Mutating a minibinder against an HTH cro/C1-type protein

The target was a helix-turn-helix (HTH) cro/C1-type domain-containing protein from Alphaproteobacteria, possibly one domain of a longer chain. Its mostly helical site combined a stretch near the N-terminus with the C-terminal helices.

Target sequence: MKHPVDIHVGSRIRQRRWMTGVTQQQLAEKVGIKFQQIQKYETGMNRVSASRLWDIAEALDVTISFFFEGLDTEAATGEDAQRDFMTDREAMELIRSYYAIPEAQRRRLFELARVLSDVA

The starting binder, with 72 residues and three helices: SRVERAARILFEAVKESGEYLSPHNARKFLGLIFMALFAGSENEDPYVEMLQEIAEGFDKLLREYEEERRRQ

A model of the two together, with the target as the first chain:
Amino acid sequence: MKHPVDIHVGSRIRQRRWMTGVTQQQLAEKVGIKFQQIQKYETGMNRVSASRLWDIAEALDVTISFFFEGLDTEAATGEDAQRDFMTDREAMELIRSYYAIPEAQRRRLFELARVLSDVA
Amino acid sequence: SRVERAARILFEAVKESGEYLSPHNARKFLGLIFMALFAGSENEDPYVEMLQEIAEGFDKLLREYEEERRRQ
């Protein structure tokens, strides 16, 4: 049974971890728990205690409030909640920065996505 | 390799667009791309490790570029 807030908090942990390039194993080691626990937090399967959330925030270099941002604008029951970066303040700032980049340089970022997706 | 090509592409984007795309934001874009492509995989850590390798290669290219500029 998953509470919508627990799902949201978990997705924020996963987003920040990806943006900082930290594996689930590395985060677990920093916090002093098993990596399976991190997996369960990120899916909302397990609740994150306040003290544990404090440790995670420190490990990922954010304040605890980061994990609650966007709660009223996220579709907590949606299948692709992680893909809705328009409701994330940090992602919105990146989008604005992206469109300030001249077109030729934006093409390099598309090239990067194609290399990573292995579509040639 | 794909890791080396990706690091080079990201570095070139920052070098050409440094006024509009900081190294910090470039690494965030890399993370967003990886999430869009690979989040929800049964085991995400290998993809995060690839992301780490790309980011490390990117940082190395940037440091070498900055050192070269200082010598001139």

All structures and outcomes here are model predictions, and experiments might show otherwise. Each round mutated the working design, the best binder up to that point, and was compared with it.

The first round, I54->T in the binder's third helix, was predicted to be beneficial. The isoleucine had only grazed target L116, and the threonine made no steady contact. Elsewhere, binder R2 and A6 settled against target L116 and binder A39 against target W18, while binder E16 left target Q105. The benefit may therefore have been indirect. T54 was kept.

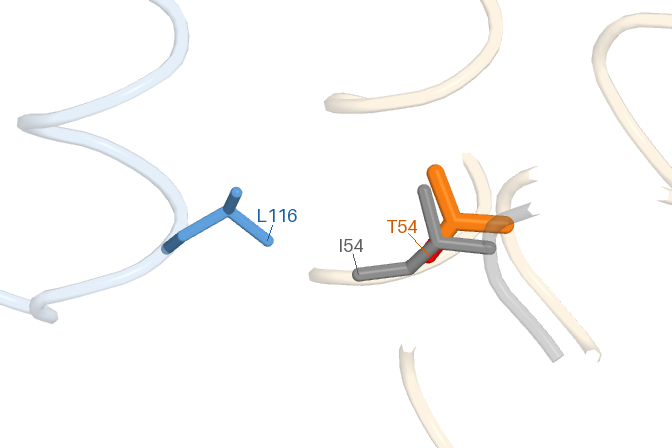
I54->T beside target L116, with the old side chain gray, the new one orange and target residues blue. Only one of the repeated predictions is pictured each time, with dashes for its possible hydrogen bonds; the discussion ignores those that don't recur across predictions.

F34->L + F38->K + D45->E underperformed badly in silico and was dropped. Both second-helix phenylalanines had rested on target W18, F34 also on target L116, and the aspartate had hydrogen-bonded to the backbone of target Q24 and Q25. The variant could not be placed reliably on the target, so its contacts were unknown, and no single mutation could be blamed.

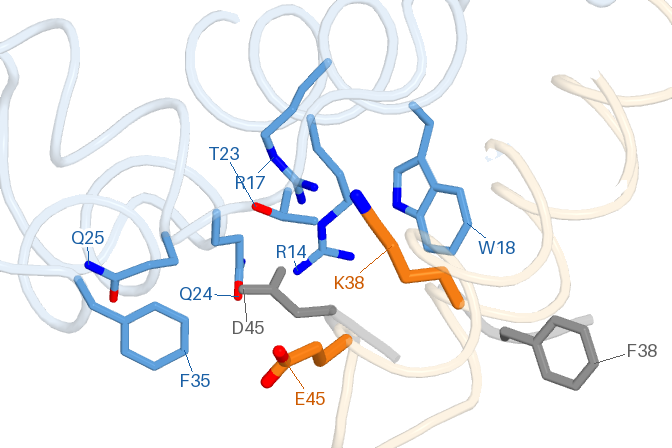
D45->E and F38->K laid onto the earlier design's pose, near target R14, R17, W18, T23, Q24 and Q25.

A13->L + L32->F was predicted to be strongly beneficial. In the first helix, A13 had touched only target R108, whereas leucine also reached Q105 and L109. In the second, phenylalanine kept the leucine's contact with target L94 and added M19 and F85. Both larger side chains plausibly buried more nonpolar surface, though their shares could not be separated. Both were carried forward.

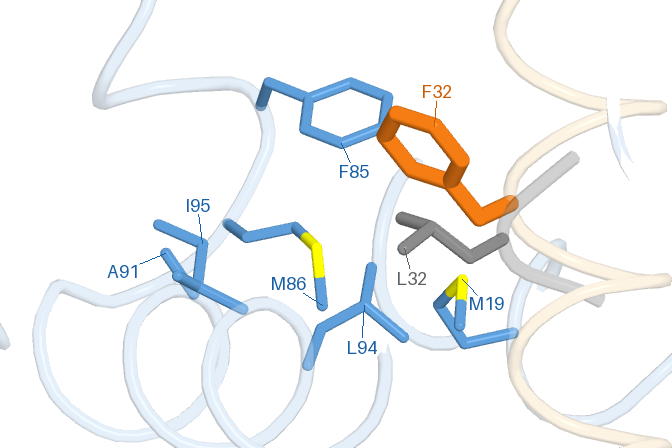
L32->F among target M19, F85, M86 and L94.

I9->V, in the first helix, was predicted to be neutral and was not adopted. Valine still lay against target R108, E111 and L112 but no longer reached V115, a contact that seemed dispensable at this position.

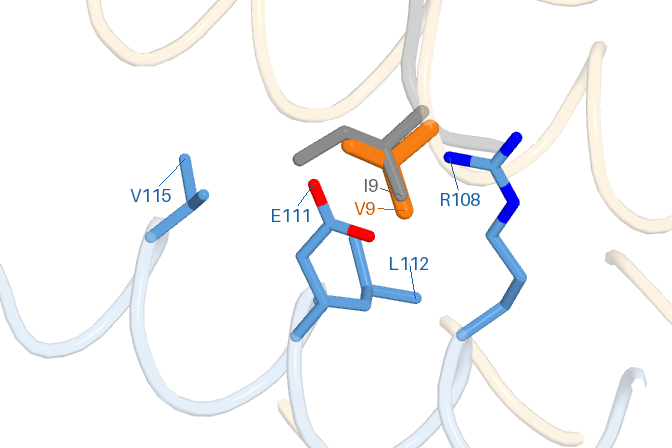
I9->V facing target R108, E111, L112 and V115.

With F32->H + A39->P, the binder fell far behind in silico, and the pair was discarded. Histidine retained target M19 and L94 but lost F85. Proline, in the loop after the second helix, gave up the alanine's contact with target W18 and only brushed R14. Binder Q52 also lost its hydrogen bonds to target G21 and Q26. A polar ring in a greasy pocket or a stiffened loop could have been responsible.

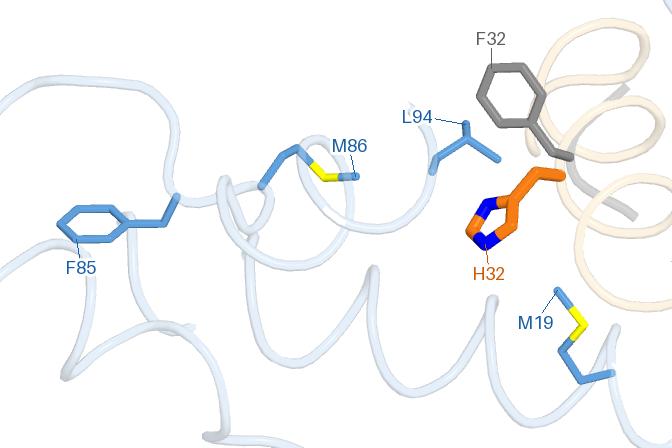
F32->H with target M19, F85, M86 and L94.

V48->I, in the third helix, was predicted to be strongly deleterious and was rejected. Valine had nestled against target W18, G21, V22 and T23. Isoleucine lost G21, and nearby binder D45 lost its packing on target Q24 and its hydrogen bond to the Q25 backbone. The extra methyl group probably crowded a close fit and shifted the helix.

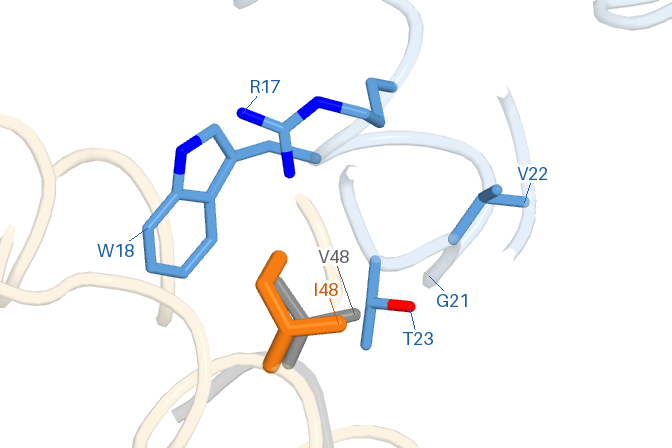
V48->I against target W18, G21, V22 and T23.

D45->L underperformed in silico, so the aspartate stayed. It had packed on target T23 and Q24 and accepted hydrogen bonds from the Q24 and Q25 backbone. Leucine kept only the T23 contact. Its side chain cannot satisfy backbone amides, which likely explained the setback.

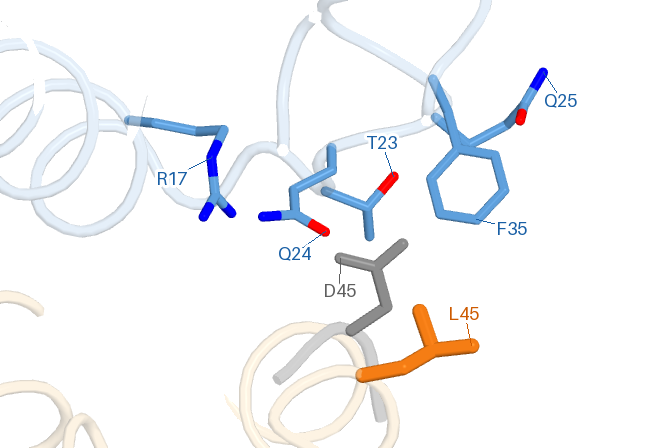
D45->L near target T23, Q24 and Q25.

F29->T, in the second helix, was predicted to be deleterious and was set aside. The ring had spanned target L94, S97, Y98, I101 and L109, while threonine scarcely reached L94 and L109. A small polar side chain presumably left this largely hydrophobic hollow unfilled.

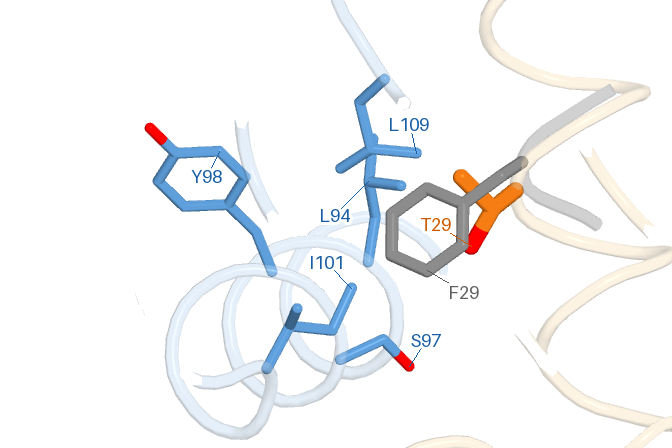
F29->T amid target L94, S97, Y98, I101 and L109.

The pair L37->Y + D45->S underperformed by a wide margin in silico and was not kept. At the end of the second helix, tyrosine traded the leucine's contact with target L116 for A113, retaining S117. Serine lost the aspartate's backbone hydrogen bonds and barely met target T23. That echoed the loss seen with D45->L, though the tyrosine may also have contributed.

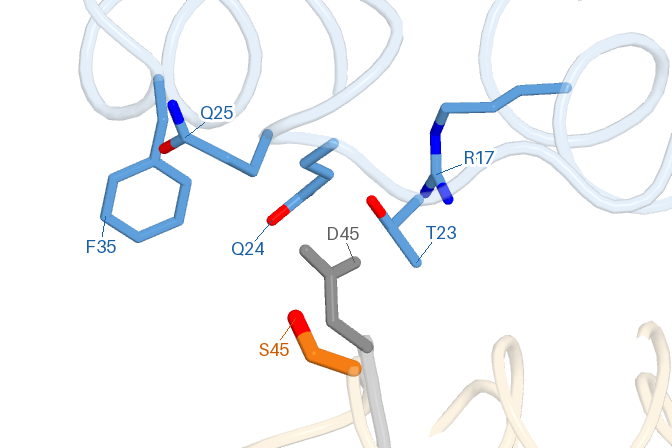
D45->S near target T23, Q24 and Q25.

For I9->V + L51->A, the prediction was strongly deleterious, and the working design stood. Valine again let go of target V115. In the third helix, L51 had lightly touched target W18 and G21, and alanine made no lasting contact. Since I9->V alone had been neutral, L51->A was the likelier cause. Such faint contacts hardly explained the drop, so the leucine may have supported the binder's own packing.

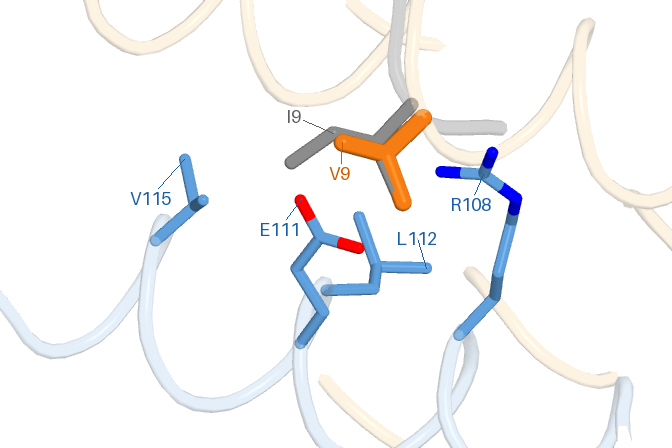
I9->V beside target R108, E111, L112 and V115.

Y47->T, also in the third helix, underperformed in silico and was dropped. Tyrosine had only skimmed target W18, whereas threonine packed against it, so the contacts did not account for the result. One possibility was that threonine, being branched at its beta carbon, suited the helix less well.

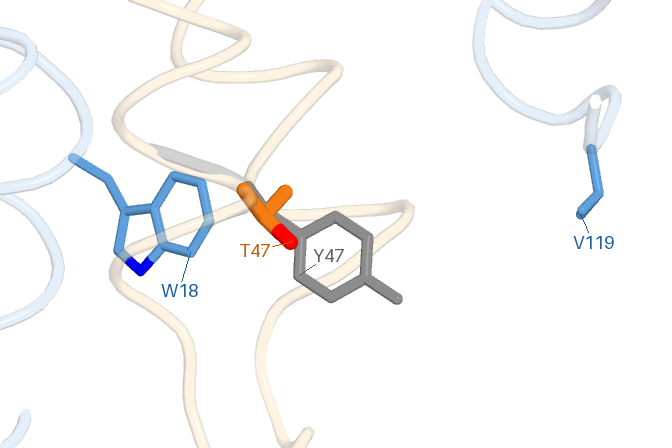
Y47->T with target W18 and V119.

G31->A, in the second helix, outperformed the working design in silico and was adopted. Glycine had hardly touched target M19, and the new methyl group packed against it. Alanine also favors helices more than glycine does, so it may have both filled a small gap and steadied the helix.

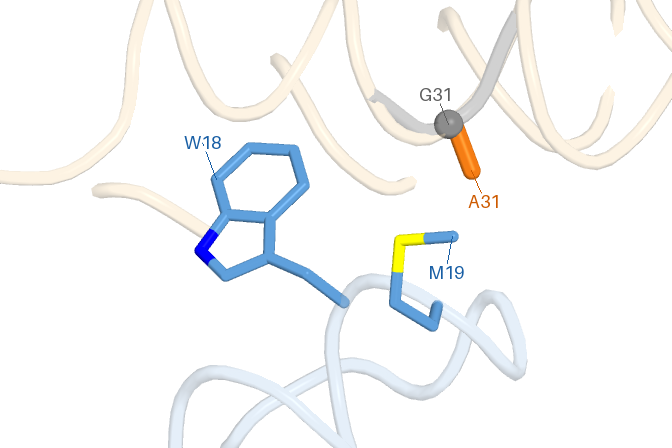
G31->A next to target W18 and M19.

Together, R2->H + Y20->F + M35->W were predicted to be neutral and were not retained. Near the binder's N-terminus, histidine kept target V115 and D118 and added V119, but lost the arginine's hydrogen bond to the D118 backbone. In the first loop, phenylalanine sat on target P102 as tyrosine had. In the second helix, tryptophan kept target W18 and exchanged Q15 for F85. Gains and losses may have cancelled.

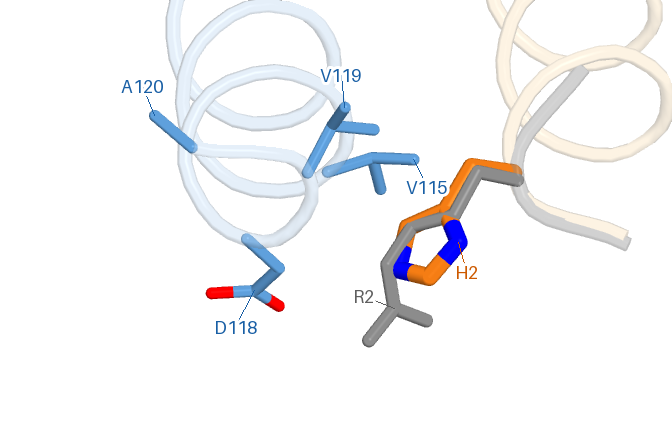
R2->H near target V115, D118 and V119.

E12->D, in the first helix, made no appreciable difference in silico, and glutamate stayed. Both acids lay against target R108, suggesting that side-chain length mattered little here.

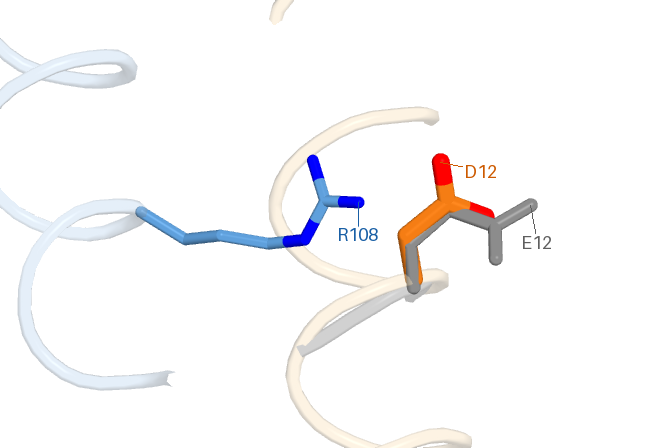
E12->D alongside target R108.

The prediction for L51->I was strongly deleterious, and leucine remained. Both isomers packed on target W18, but with isoleucine, binder F38 lost that tryptophan and binder L30 lost target L112. Taken with the alanine variant, this suggested that leucine's particular shape helped position the surrounding side chains.

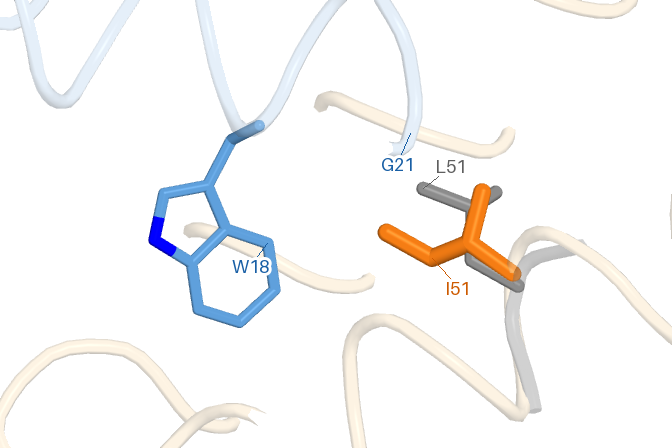
L51->I by target W18 and G21.

K28->T, in the second helix, was predicted to be neutral and was passed over. Lysine had leaned on target M19, while threonine only brushed M19 and L94. The lysine's contact apparently contributed little.

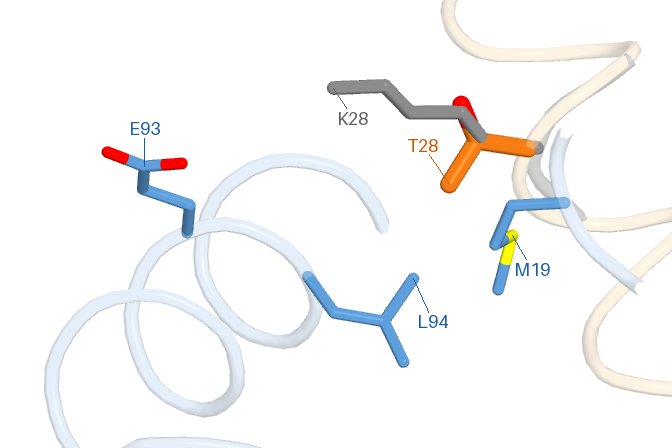
K28->T near target M19, E93 and L94.

E16->D + H24->E + K28->R outperformed the working design in silico, and all three were kept. At the end of the first helix, aspartate preserved the salt bridge to target R108 but no longer packed on it or on Q105. Neither residue at binder position 24 made steady contact, and arginine lay on target M19 as lysine had. Binder E12 swapped packing on target R108 for a backbone hydrogen bond. These shifts neither clearly explained the gain nor singled out a mutation.

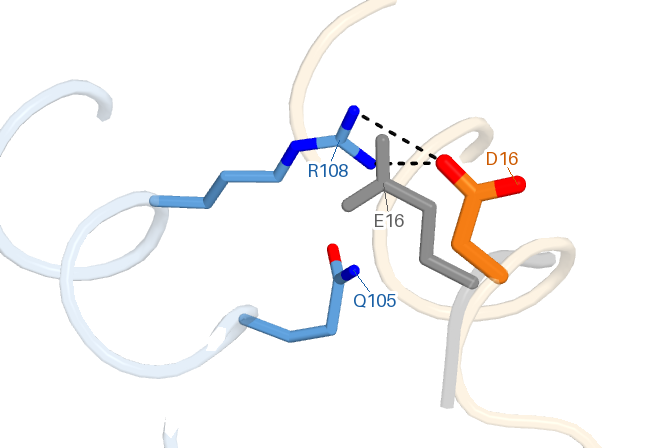
E16->D with target Q105 and R108.

R28->W + E44->W + V48->L was predicted to be strongly deleterious and was rejected. W28 extended beyond target M19 to T20, M86 and E90. In the third helix, however, E44 had formed salt bridges with target R14 and R17 and a hydrogen bond to W18, and its replacement merely packed on Q15. L48 touched target R14 and W18, abandoning G21, V22 and T23. Lost charge pairing and a displaced helix probably outweighed the added contacts, though no mutation was tested alone.

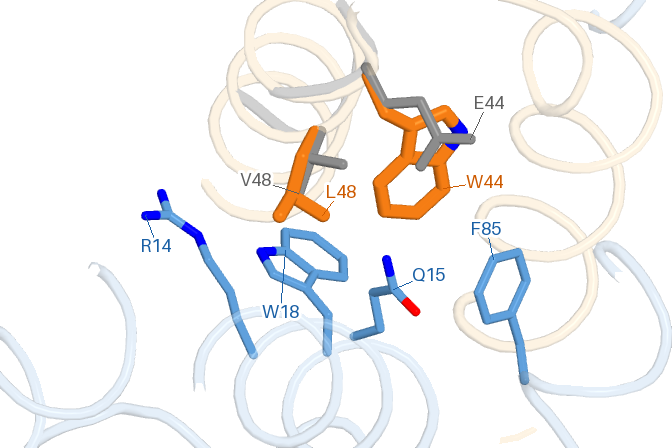
E44->W and V48->L near target R14, Q15, W18 and F85, with the old binder laid onto the new pose.

The best design overall carried A13->L + E16->D + H24->E + K28->R + G31->A + L32->F + I54->T. It far outperformed the starting binder in silico, and its interface was predicted with confidence.

Its sequence: SRVERAARILFELVKDSGEYLSPENARRFLAFIFMALFAGSENEDPYVEMLQETAEGFDKLLREYEEERRRQ

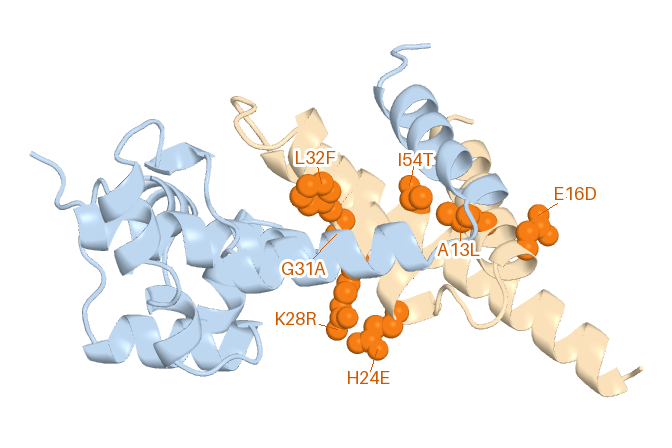
The final complex, with the target pale blue, the binder pale orange and side chains that differ from the start as orange spheres.

Overall, the predictions favored hydrophobic coverage of the target's C-terminal helices, with binder I9 (or valine) and L13 around target R108, a large ring at binder 29 against target L94, Y98, I101 and L109, and binder I33 and L37 along target L112 to S117. They favored alanine at binder 31 on target M19 and, with less direct evidence, phenylalanine at 32 by target L94. Binder F34, M35, F38 and A39 gathered around target W18. The preferred polar anchors were acidic: binder D45 at the backbone of target Q24 and Q25 and, less directly tested, E44 at target R14 and R17 and an acid at 16 facing target R108.

Binder positions 2, 12, 20 and 28 appeared more forgiving, whereas the third helix's contact face did not. The predictions argued against enlarging binder V48, replacing Y47 with threonine, shrinking or reshaping L51, removing the carboxylates at 44 and 45, and putting polar side chains at 29 or, probably, 32.